# Mutating a nanobody against the ACT domain-containing protein of Pseudomonas aeruginosa, trial by trial

Target, ACT domain-containing protein: CRASAWSPSTAARPWGRSSSIIVSMRNKPGALHELLVPFHNNGIDLTRIETRPSRSGKWTYVFFIDFVGHHKEPLIKDVLEKIGQEAVALKVLGSYPKAVL

Starting nanobody, numbered sequentially from its first residue: EVQLQASGGGFVQPGGSLRLSCAASGYTEEPLYMGWFRQAPGKEREFVSAIRLIGGSDTYYADSVKGRFTISRDNSKNTVYLQMNSLRAEDTATYYCAPVSKREILTGRYDYDYWGQGTQVTVSS

Predicted complex (target, then binder):
Amino acid sequence: CRASAWSPSTAARPWGRSSSIIVSMRNKPGALHELLVPFHNNGIDLTRIETRPSRSGKWTYVFFIDFVGHHKEPLIKDVLEKIGQEAVALKVLGSYPKAVL
Amino acid sequence: EVQLQASGGGFVQPGGSLRLSCAASGYTEEPLYMGWFRQAPGKEREFVSAIRLIGGSDTYYADSVKGRFTISRDNSKNTVYLQMNSLRAEDTATYYCAPVSKREILTGRYDYDYWGQGTQVTVSS
Repeated sequence: CRASAWSPSTAARPWGRSSSIIVSMRNKPGALHELLVPFHNNGIDLTRIETRPSRSGKWTYVFFIDFVGHHKEPLIKDVLEKIGQEAVALKVLGSYPKAVL
Repeated sequence: EVQLQASGGGFVQPGGSLRLSCAASGYTEEPLYMGWFRQAPGKEREFVSAIRLIGGSDTYYADSVKGRFTISRDNSKNTVYLQMNSLRAEDTATYYCAPVSKREILTGRYDYDYWGQGTQVTVSS
């Protein structure tokens, strides 16, 4: 599932930050939906979603997700905790000014 | 690439003890939990125990092993252990380790194709 057609309308927040995470989910129907629900329910704009096929012998599907917000904001922490209940692995890469990686 | 090796199985008399090890290497992203599972011939694979690897130390046990088995980890070696005491014939099975999600631990449902090579535990007189 590629999000290249996804073009969320984002006004720059006063804090001006985006975050990146890597999430491993089970390779099953509905995994992407389960991953996205917490972002949707909390109104967090996604700016990038990329998936990579798991290497042979792995049992997960890996998602690279960028979203608006800093990973230390309480709302973002709550979302990441909810994602962590569904995920096999979750790594926060960091937060950065928008449009700069 | 992730490699998981379960080891430490063997033959033991009822009432005996064994310690299983699960060594992991090659993580691209460290799993939040590691679990132990077992499968006896002709039976479905079942959950045995799990331990949180990141951000905590929660442990979980199937009812059938509570009080007899202890899961632990060595923070310095990326190794998870299962200490099995007071072994019974019904503990005879091939034991596997695998990364798991918290949802899978709580529901007992896990849908994945690959389990790797397990380690055999045989409890017999």

Every structure here is modelled, and every verdict rests on computed predictions about the interface, not on measured binding.

## Trial 1: p.Leu32Ile, p.Ser101Glu, p.Tyr112Trp

The starting design is the current lead. In its CDR1, Leu32 sits against the target's Gly84 and Ala89 and shares a backbone-to-backbone hydrogen bond with Val88. In CDR3, Ser101 touches the target's Val88 and Tyr112 touches its Arg26.

The triple mutant is a much poorer predicted binder, so the lead stays as it was. The model gives no placement reliable enough to read new contacts from. One possible factor is Glu101, which brings a negative charge to a spot beside uncharged Val88, but the three mutations can't be separated.

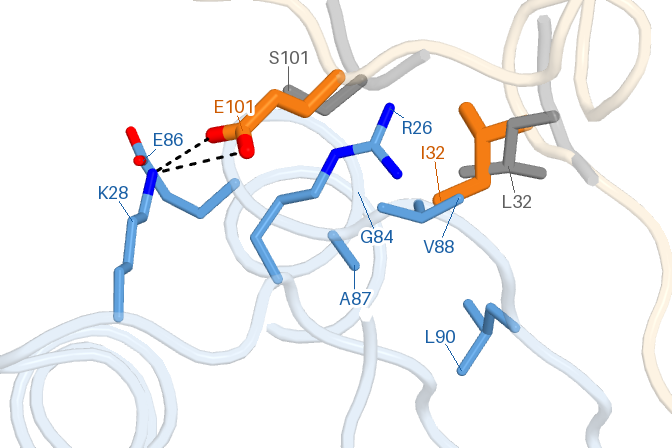
Close-up of p.Leu32Ile and p.Ser101Glu near the target's Gly84, Glu86, Val88 and Leu90, with the old side chains gray, the new ones orange and the target's residues blue. Here and below, any dashes link polar atoms that lie close in one sampled model; the text follows the consensus of the predictions, so the two can differ.

## Trial 2: p.Pro31Val, p.Leu32Val, p.Val100Asp

Two of these mutations are in CDR1 and one is in CDR3. Pro31 makes only light contact with the target's Val88 and Ala89, while Leu32 has the contacts described above. Val100 lies loosely near the target's Arg26 and Val88.

This combination is expected to hurt binding badly, and the lead is unchanged. Again there is no trustworthy pose. Asp100 may be a burden, since it puts a charge where a greasy side chain sat near Val88, though its share of the loss is unknown.

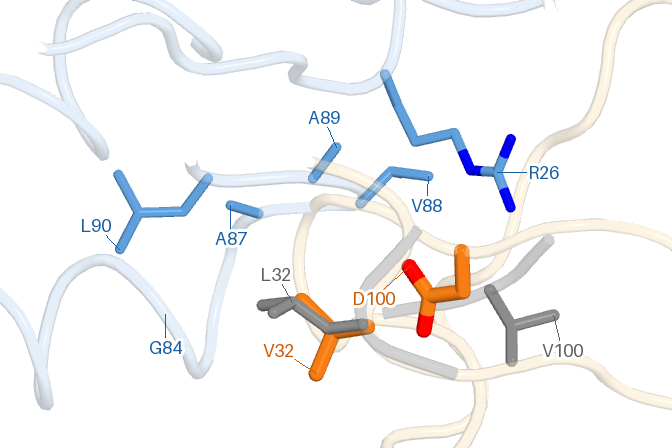
Close-up of p.Leu32Val and p.Val100Asp, with the variant laid onto the earlier design's pose, near the target's Arg26, Val88, Ala89 and Leu90.

## Trial 3: p.Gly26Gln

Gly26, in CDR1, has no lasting contact with the target.

The mutation is predicted to be neutral, and it is not carried forward. Gln26 finds no lasting contact either. Nearby, the binder's Glu29 loses its touch on the target's Ala89, without a visible penalty. A residue that doesn't reach the target has little direct influence on the interface, which fits the flat result.

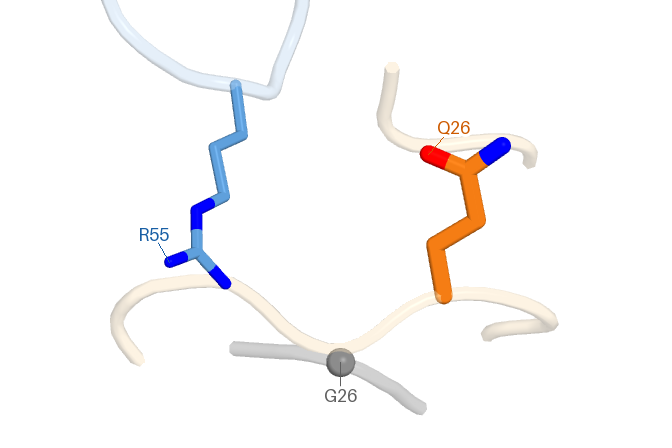
Close-up of p.Gly26Gln, with the target's Arg55 drawn.

## Trial 4: p.Pro99Val, p.Arg103Leu, p.Tyr114Asn

All three positions are in CDR3. Pro99 makes a backbone hydrogen bond to the target's Arg26 and rests on Trp59 and Val88. Arg103 pairs backbone to backbone with Gln85 and forms a salt bridge with Glu86. Tyr114 makes a backbone hydrogen bond to Trp59 and lies against it.

The modelled interaction gets weaker, so the current lead survives. With no dependable pose for the mutant, the contacts can't say which of the three changes matters.

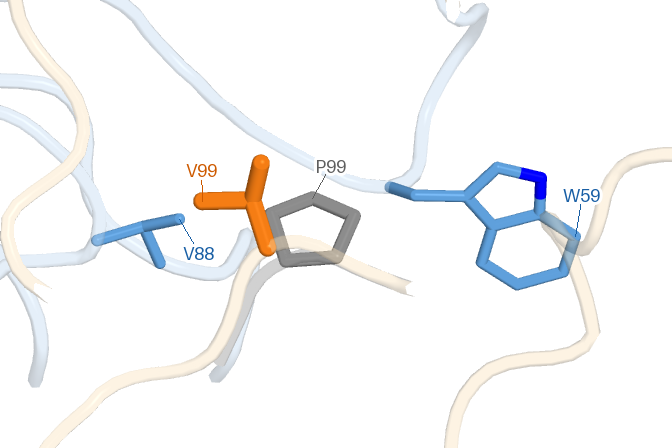
Close-up of p.Pro99Val, with the target's Trp59 and Val88 drawn.

## Trial 5: p.Arg103Lys

This mutation takes Arg103 alone, with its backbone pairing to the target's Gln85 and its salt bridge to Glu86.

The predicted binding holds level, and the lead keeps its arginine. Lys103 preserves both interactions and adds a salt bridge with the target's Glu34. The likely reason for the tie is that the positive charge facing Glu86 is conserved.

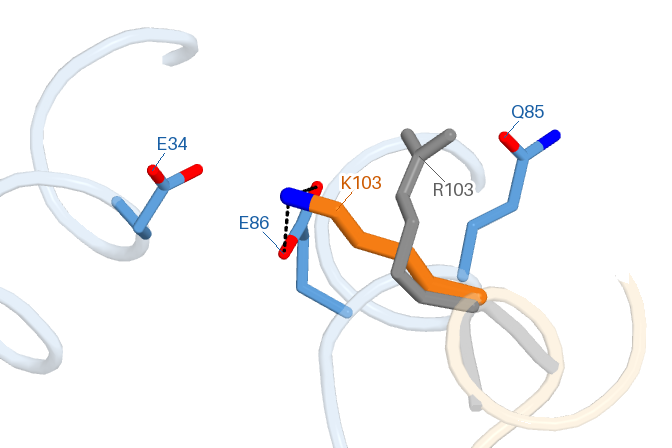
Close-up of p.Arg103Lys beside the target's Glu34, Gln85 and Glu86.

## Trial 6: p.Ala98Arg, p.Ser101Tyr, p.Tyr114Phe

Still in CDR3, Ala98 lightly meets the target's Trp59, Ser101 touches Val88, and Tyr114 has its backbone hydrogen bond and its contact with Trp59.

The set is predicted to destabilize the complex severely, and nothing is carried forward. No credible pose emerges. Two small residues become large ones, so crowding is a reasonable suspicion, but not one the model can confirm.

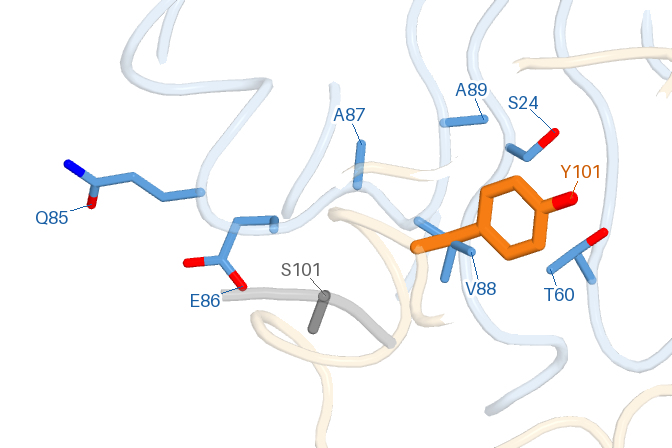
Close-up of p.Ser101Tyr, with the variant laid onto the earlier design's pose, near the target's Gln85, Glu86, Ala87 and Val88.

## Trial 7: p.Gly26Gln, p.Asp113Met, p.Tyr114Ala

Gln26 returns, now with two CDR3 mutations. Gly26 and Asp113 have no lasting contact with the target, while Tyr114 is bound to Trp59 as before.

This is a better predicted binder, and all three mutations enter the current lead. Met113 now lies against the target's Arg26. Ala114 still touches Trp59 but loses the hydrogen bond, and Tyr112 gains contact with Lys28 and Pro29. Leu4 and Pro99 let go of Trp59. The smaller Ala114 may give the loop room to resettle. Since Gln26 alone was neutral, the gain probably involves the other two, which remain unseparated.

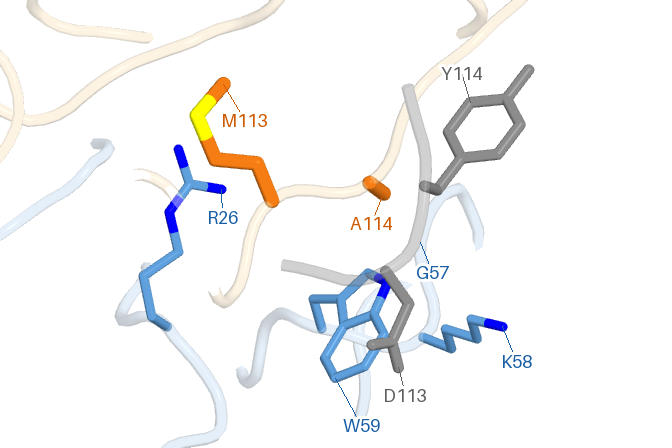
Close-up of p.Tyr114Ala and p.Asp113Met near the target's Arg26, Gly57, Lys58 and Trp59.

## Trial 8: p.Tyr110Phe

Tyr110, in CDR3, has no lasting contact with the target, and the mutation removes only its hydroxyl group.

It is expected to help, and Phe110 joins the lead. Phe110 doesn't touch the target either. The one recorded gain is remote, with the binder's Glu29 reaching the target's Val62, so the contacts don't really explain the improvement.

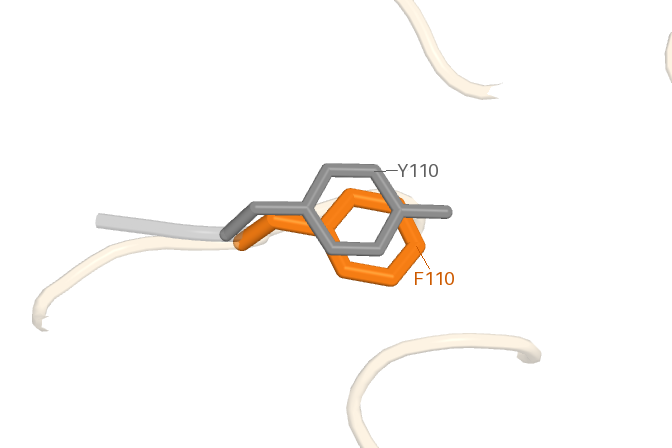
Close-up of p.Tyr110Phe, where no target residue is close enough to be drawn.

## Trial 9: p.Leu32Phe, p.Ser101Asp, p.Arg103His

In the current lead, Leu32 touches the target's Gly84, Ala89 and Leu90 and keeps its backbone pairing with Val88. Ser101 is only loosely near Gln85 through Val88. Arg103 holds Gln85 and Glu86.

The modelled interaction weakens, and the lead stands. Phe32 keeps its neighbors and adds Ala87, and Asp101 settles on Val88, but His103 retains only fleeting contact. Elsewhere, Glu30 trades its salt bridge with the target's Lys91 for a backbone pairing with Leu90, and Arg52 gains a salt bridge with Glu81. Asp101 may contribute to the loss by adding negative charge close to Glu86.

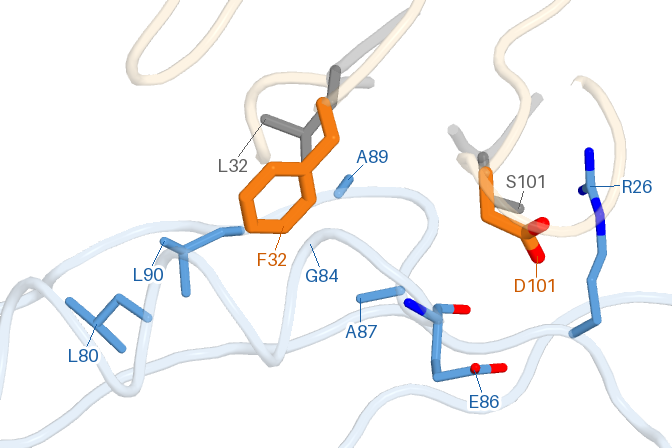
Close-up of p.Leu32Phe and p.Ser101Asp near the target's Gly84, Glu86, Ala87 and Leu90.

## Trial 10: p.Glu104Asp, p.Asp111Asn, p.Tyr112Lys

These CDR3 residues face a basic part of the target. Glu104 forms a salt bridge with Arg26, Asp111 is loosely near it, and Tyr112 touches Arg26, Lys28 and Pro29.

A far poorer predicted binder results, and the lead is retained. No pose can be relied on. Lys112 would place a positive charge beside Arg26 and Lys28, so repulsion is a plausible part of the cause.

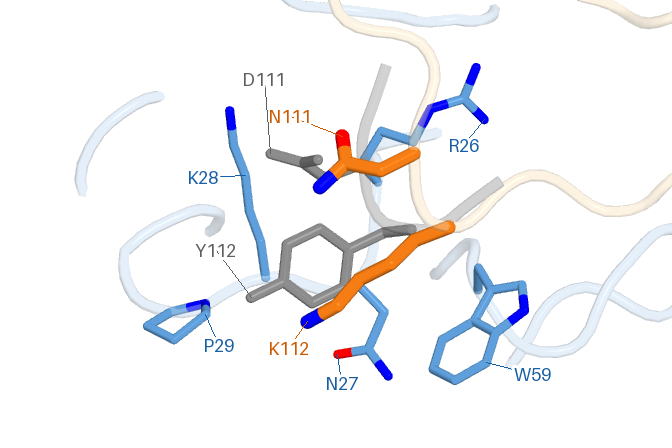
Close-up of p.Tyr112Lys and p.Asp111Asn near the target's Arg26, Lys28, Pro29 and Trp59.

## Trial 11: p.Pro99Asp

In the lead, Pro99 makes its backbone hydrogen bond to the target's Arg26 and rests on Val88.

The mutation is predicted to destabilize the complex, and Pro99 stays. Yet Asp99 keeps both contacts, while Leu32 gains Ala87 and Ser101 firms up on Val88. The contact list therefore doesn't account for the loss; a charged side chain against greasy Val88 is one possible cost.

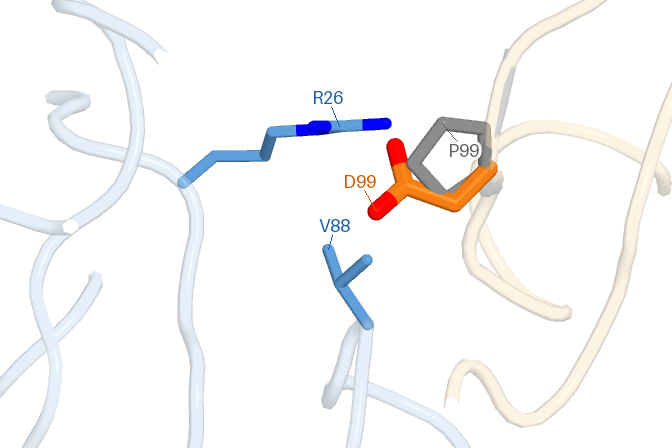
Close-up of p.Pro99Asp beside the target's Arg26 and Val88.

## Trial 12: p.Arg103His

Here the histidine from trial 9 is tested alone, replacing Arg103 and its salt bridge to the target's Glu86.

The prediction barely moves, and Arg103 is kept. His103 loses the salt bridge but retains the backbone pairing with Gln85 and contact with Glu86. Those remaining interactions may be enough to hold this spot.

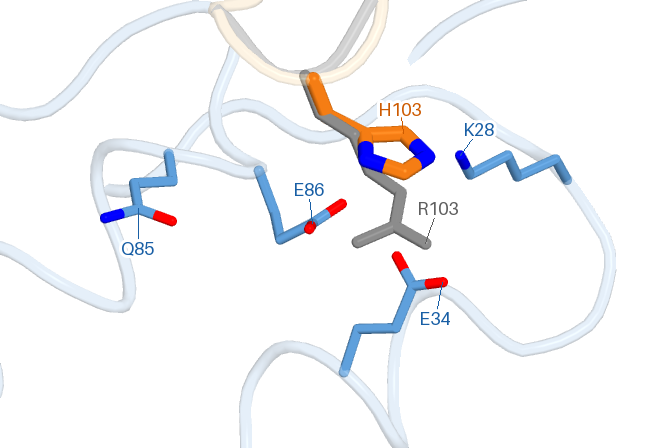
Close-up of p.Arg103His near the target's Glu34, Gln85 and Glu86.

## Trial 13: p.Tyr33Gln, p.Ala114Met

Tyr33, in CDR1, only grazes the target's Val88, and Ala114 rests on Trp59.

Together the mutations are expected to make no real difference, and neither is adopted. Gln33 has no lasting contact. Met114 reaches Ser56 as well as Trp59, and Leu32 gains contact with Ala87 and Val88. The extra contact at 114 brings no predicted benefit, at least in this pairing.

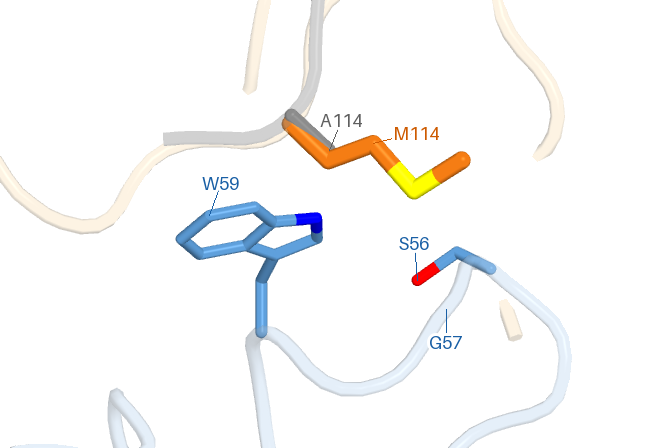
Close-up of p.Ala114Met near the target's Ser56, Gly57 and Trp59.

## Trial 14: p.Pro31Tyr, p.Pro99Arg, p.Tyr112Ser

Pro31 is lightly placed near the target's Val88 and Ala89, Pro99 holds Arg26 and Val88, and Tyr112 covers Arg26, Lys28 and Pro29.

The modelled interaction becomes much weaker, and the lead is untouched. This happens even though Tyr31 gains contacts with Leu80, Glu81, Gly84 and Leu90, including hydrogen bonds to Glu81 and Leu90. Arg99 keeps the old contacts of Pro99, but Ser112 touches only Trp59. Losing the large aromatic ring at 112 may outweigh the gains, though Arg99 could also be at fault.

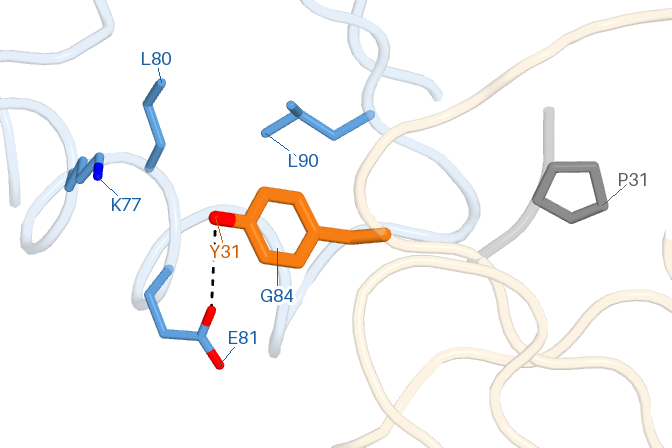
Close-up of p.Pro31Tyr, with the old binder laid onto the new pose, near the target's Leu80, Glu81, Gly84 and Leu90.

## Trial 15: p.Tyr27Leu, p.Glu29Leu

Both positions are in CDR1. Tyr27 has no lasting contact, and Glu29 touches the target's Val62.

The pair is predicted to stabilize the complex, and both leucines enter the lead. Leu29 now lies against Ile22, Ala89 and Lys91, while Leu27 still reaches nothing. Glu30 gives up its salt bridge with Lys91. A greasy side chain suits Ile22 and Ala89 better than a charged one, which probably helps, although Leu27 was not tested apart.

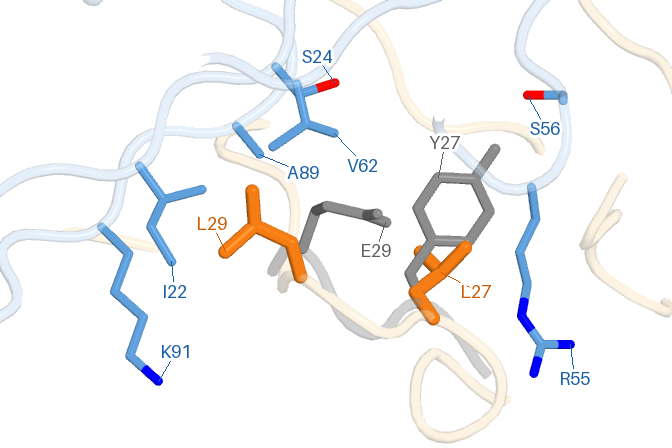
Close-up of p.Glu29Leu and p.Tyr27Leu near the target's Ile22, Val62, Ala89 and Lys91.

## Trial 16: p.Leu32Ile, p.Arg103Lys, p.Glu104Asp

Leu32 holds the target's Gly84, Ala89 and Leu90, Arg103 holds Gln85 and Glu86, and Glu104 has both a salt bridge and close contact with Arg26.

The combination is a poorer predicted binder, and the lead is kept. Ile32 loses Leu90 but touches Val88, and Lys103 preserves everything Arg103 had. Asp104 keeps the salt bridge without the wider contact, perhaps because its side chain is shorter.

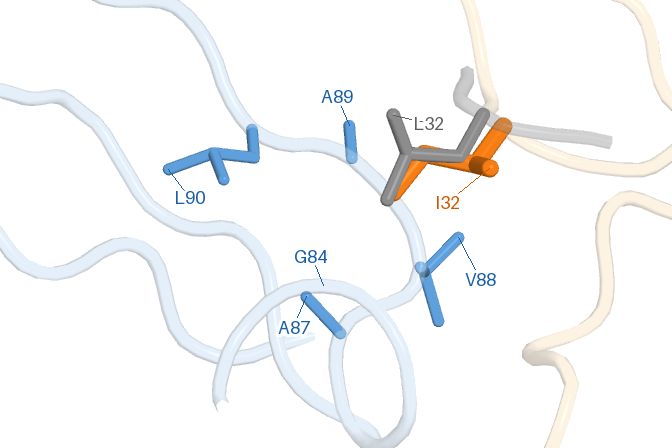
Close-up of p.Leu32Ile near the target's Gly84, Val88, Ala89 and Leu90.

## Trial 17: p.Leu29Ile, p.Tyr112Arg

Leu29 rests on the target's Ile22, Ala89 and Lys91, and Tyr112 on Arg26, Lys28 and Trp59.

These mutations are expected to hurt, and neither is accepted. Ile29 loses Lys91, and Arg112 keeps only Trp59. Like charges offer a simple explanation, since Arg112 would sit close to Arg26 and Lys28.

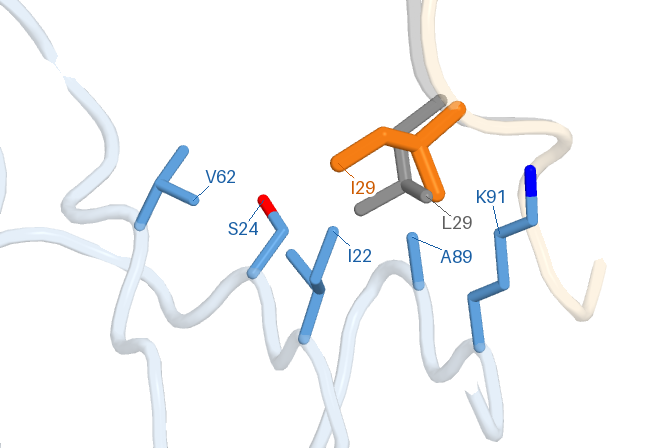
Close-up of p.Leu29Ile near the target's Ile22, Val62, Ala89 and Lys91.

## The overall best design

The best design is the one from trial 15, a far better predicted binder than the start. It carries p.Gly26Gln, p.Tyr27Leu, p.Glu29Leu, p.Tyr110Phe, p.Asp113Met and p.Tyr114Ala.

Final nanobody: EVQLQASGGGFVQPGGSLRLSCAASQLTLEPLYMGWFRQAPGKEREFVSAIRLIGGSDTYYADSVKGRFTISRDNSKNTVYLQMNSLRAEDTATYYCAPVSKREILTGRFDYMAWGQGTQVTVSS

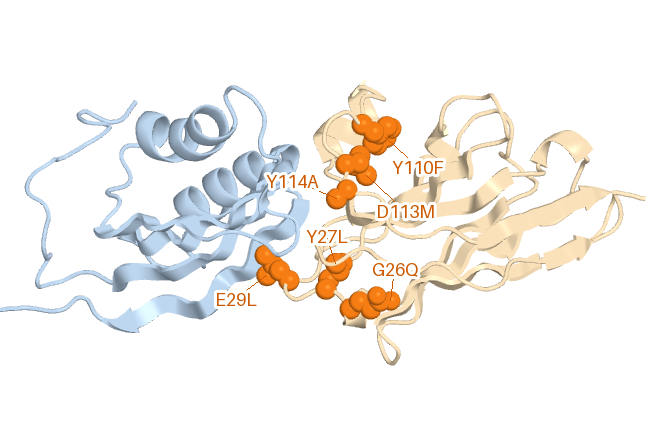
The whole final complex, with the target pale blue, the binder pale orange and the side chains that differ from the start shown as orange spheres.

## What this target wants from a binder

The predictions favor a greasy CDR1 against the target's strands. Leucine at 29 suits Ile22 and Ala89, and leucine at 32 covers Gly84, Ala89 and Leu90; every set that altered Leu32 did worse, though never on its own.

In CDR3, keep Pro99: aspartate alone is predicted to hurt, and the sets with valine or arginine also lost. Position 103 is more forgiving, since lysine and histidine each held level alone, so the salt bridge to Glu86 looks helpful but not essential. Glutamate at 104 matches the target's Arg26, and shortening it appeared only in losing sets. Position 112 favors tyrosine, and lysine or arginine there is best avoided beside Arg26 and Lys28. A small alanine at 114 is sufficient against Trp59. Acidic residues at 101 also look unwise, though they were tried only in combination.

Finally, new contacts don't guarantee a better prediction, as Tyr31 showed, and a residue that never touches the target, such as Phe110, can still matter.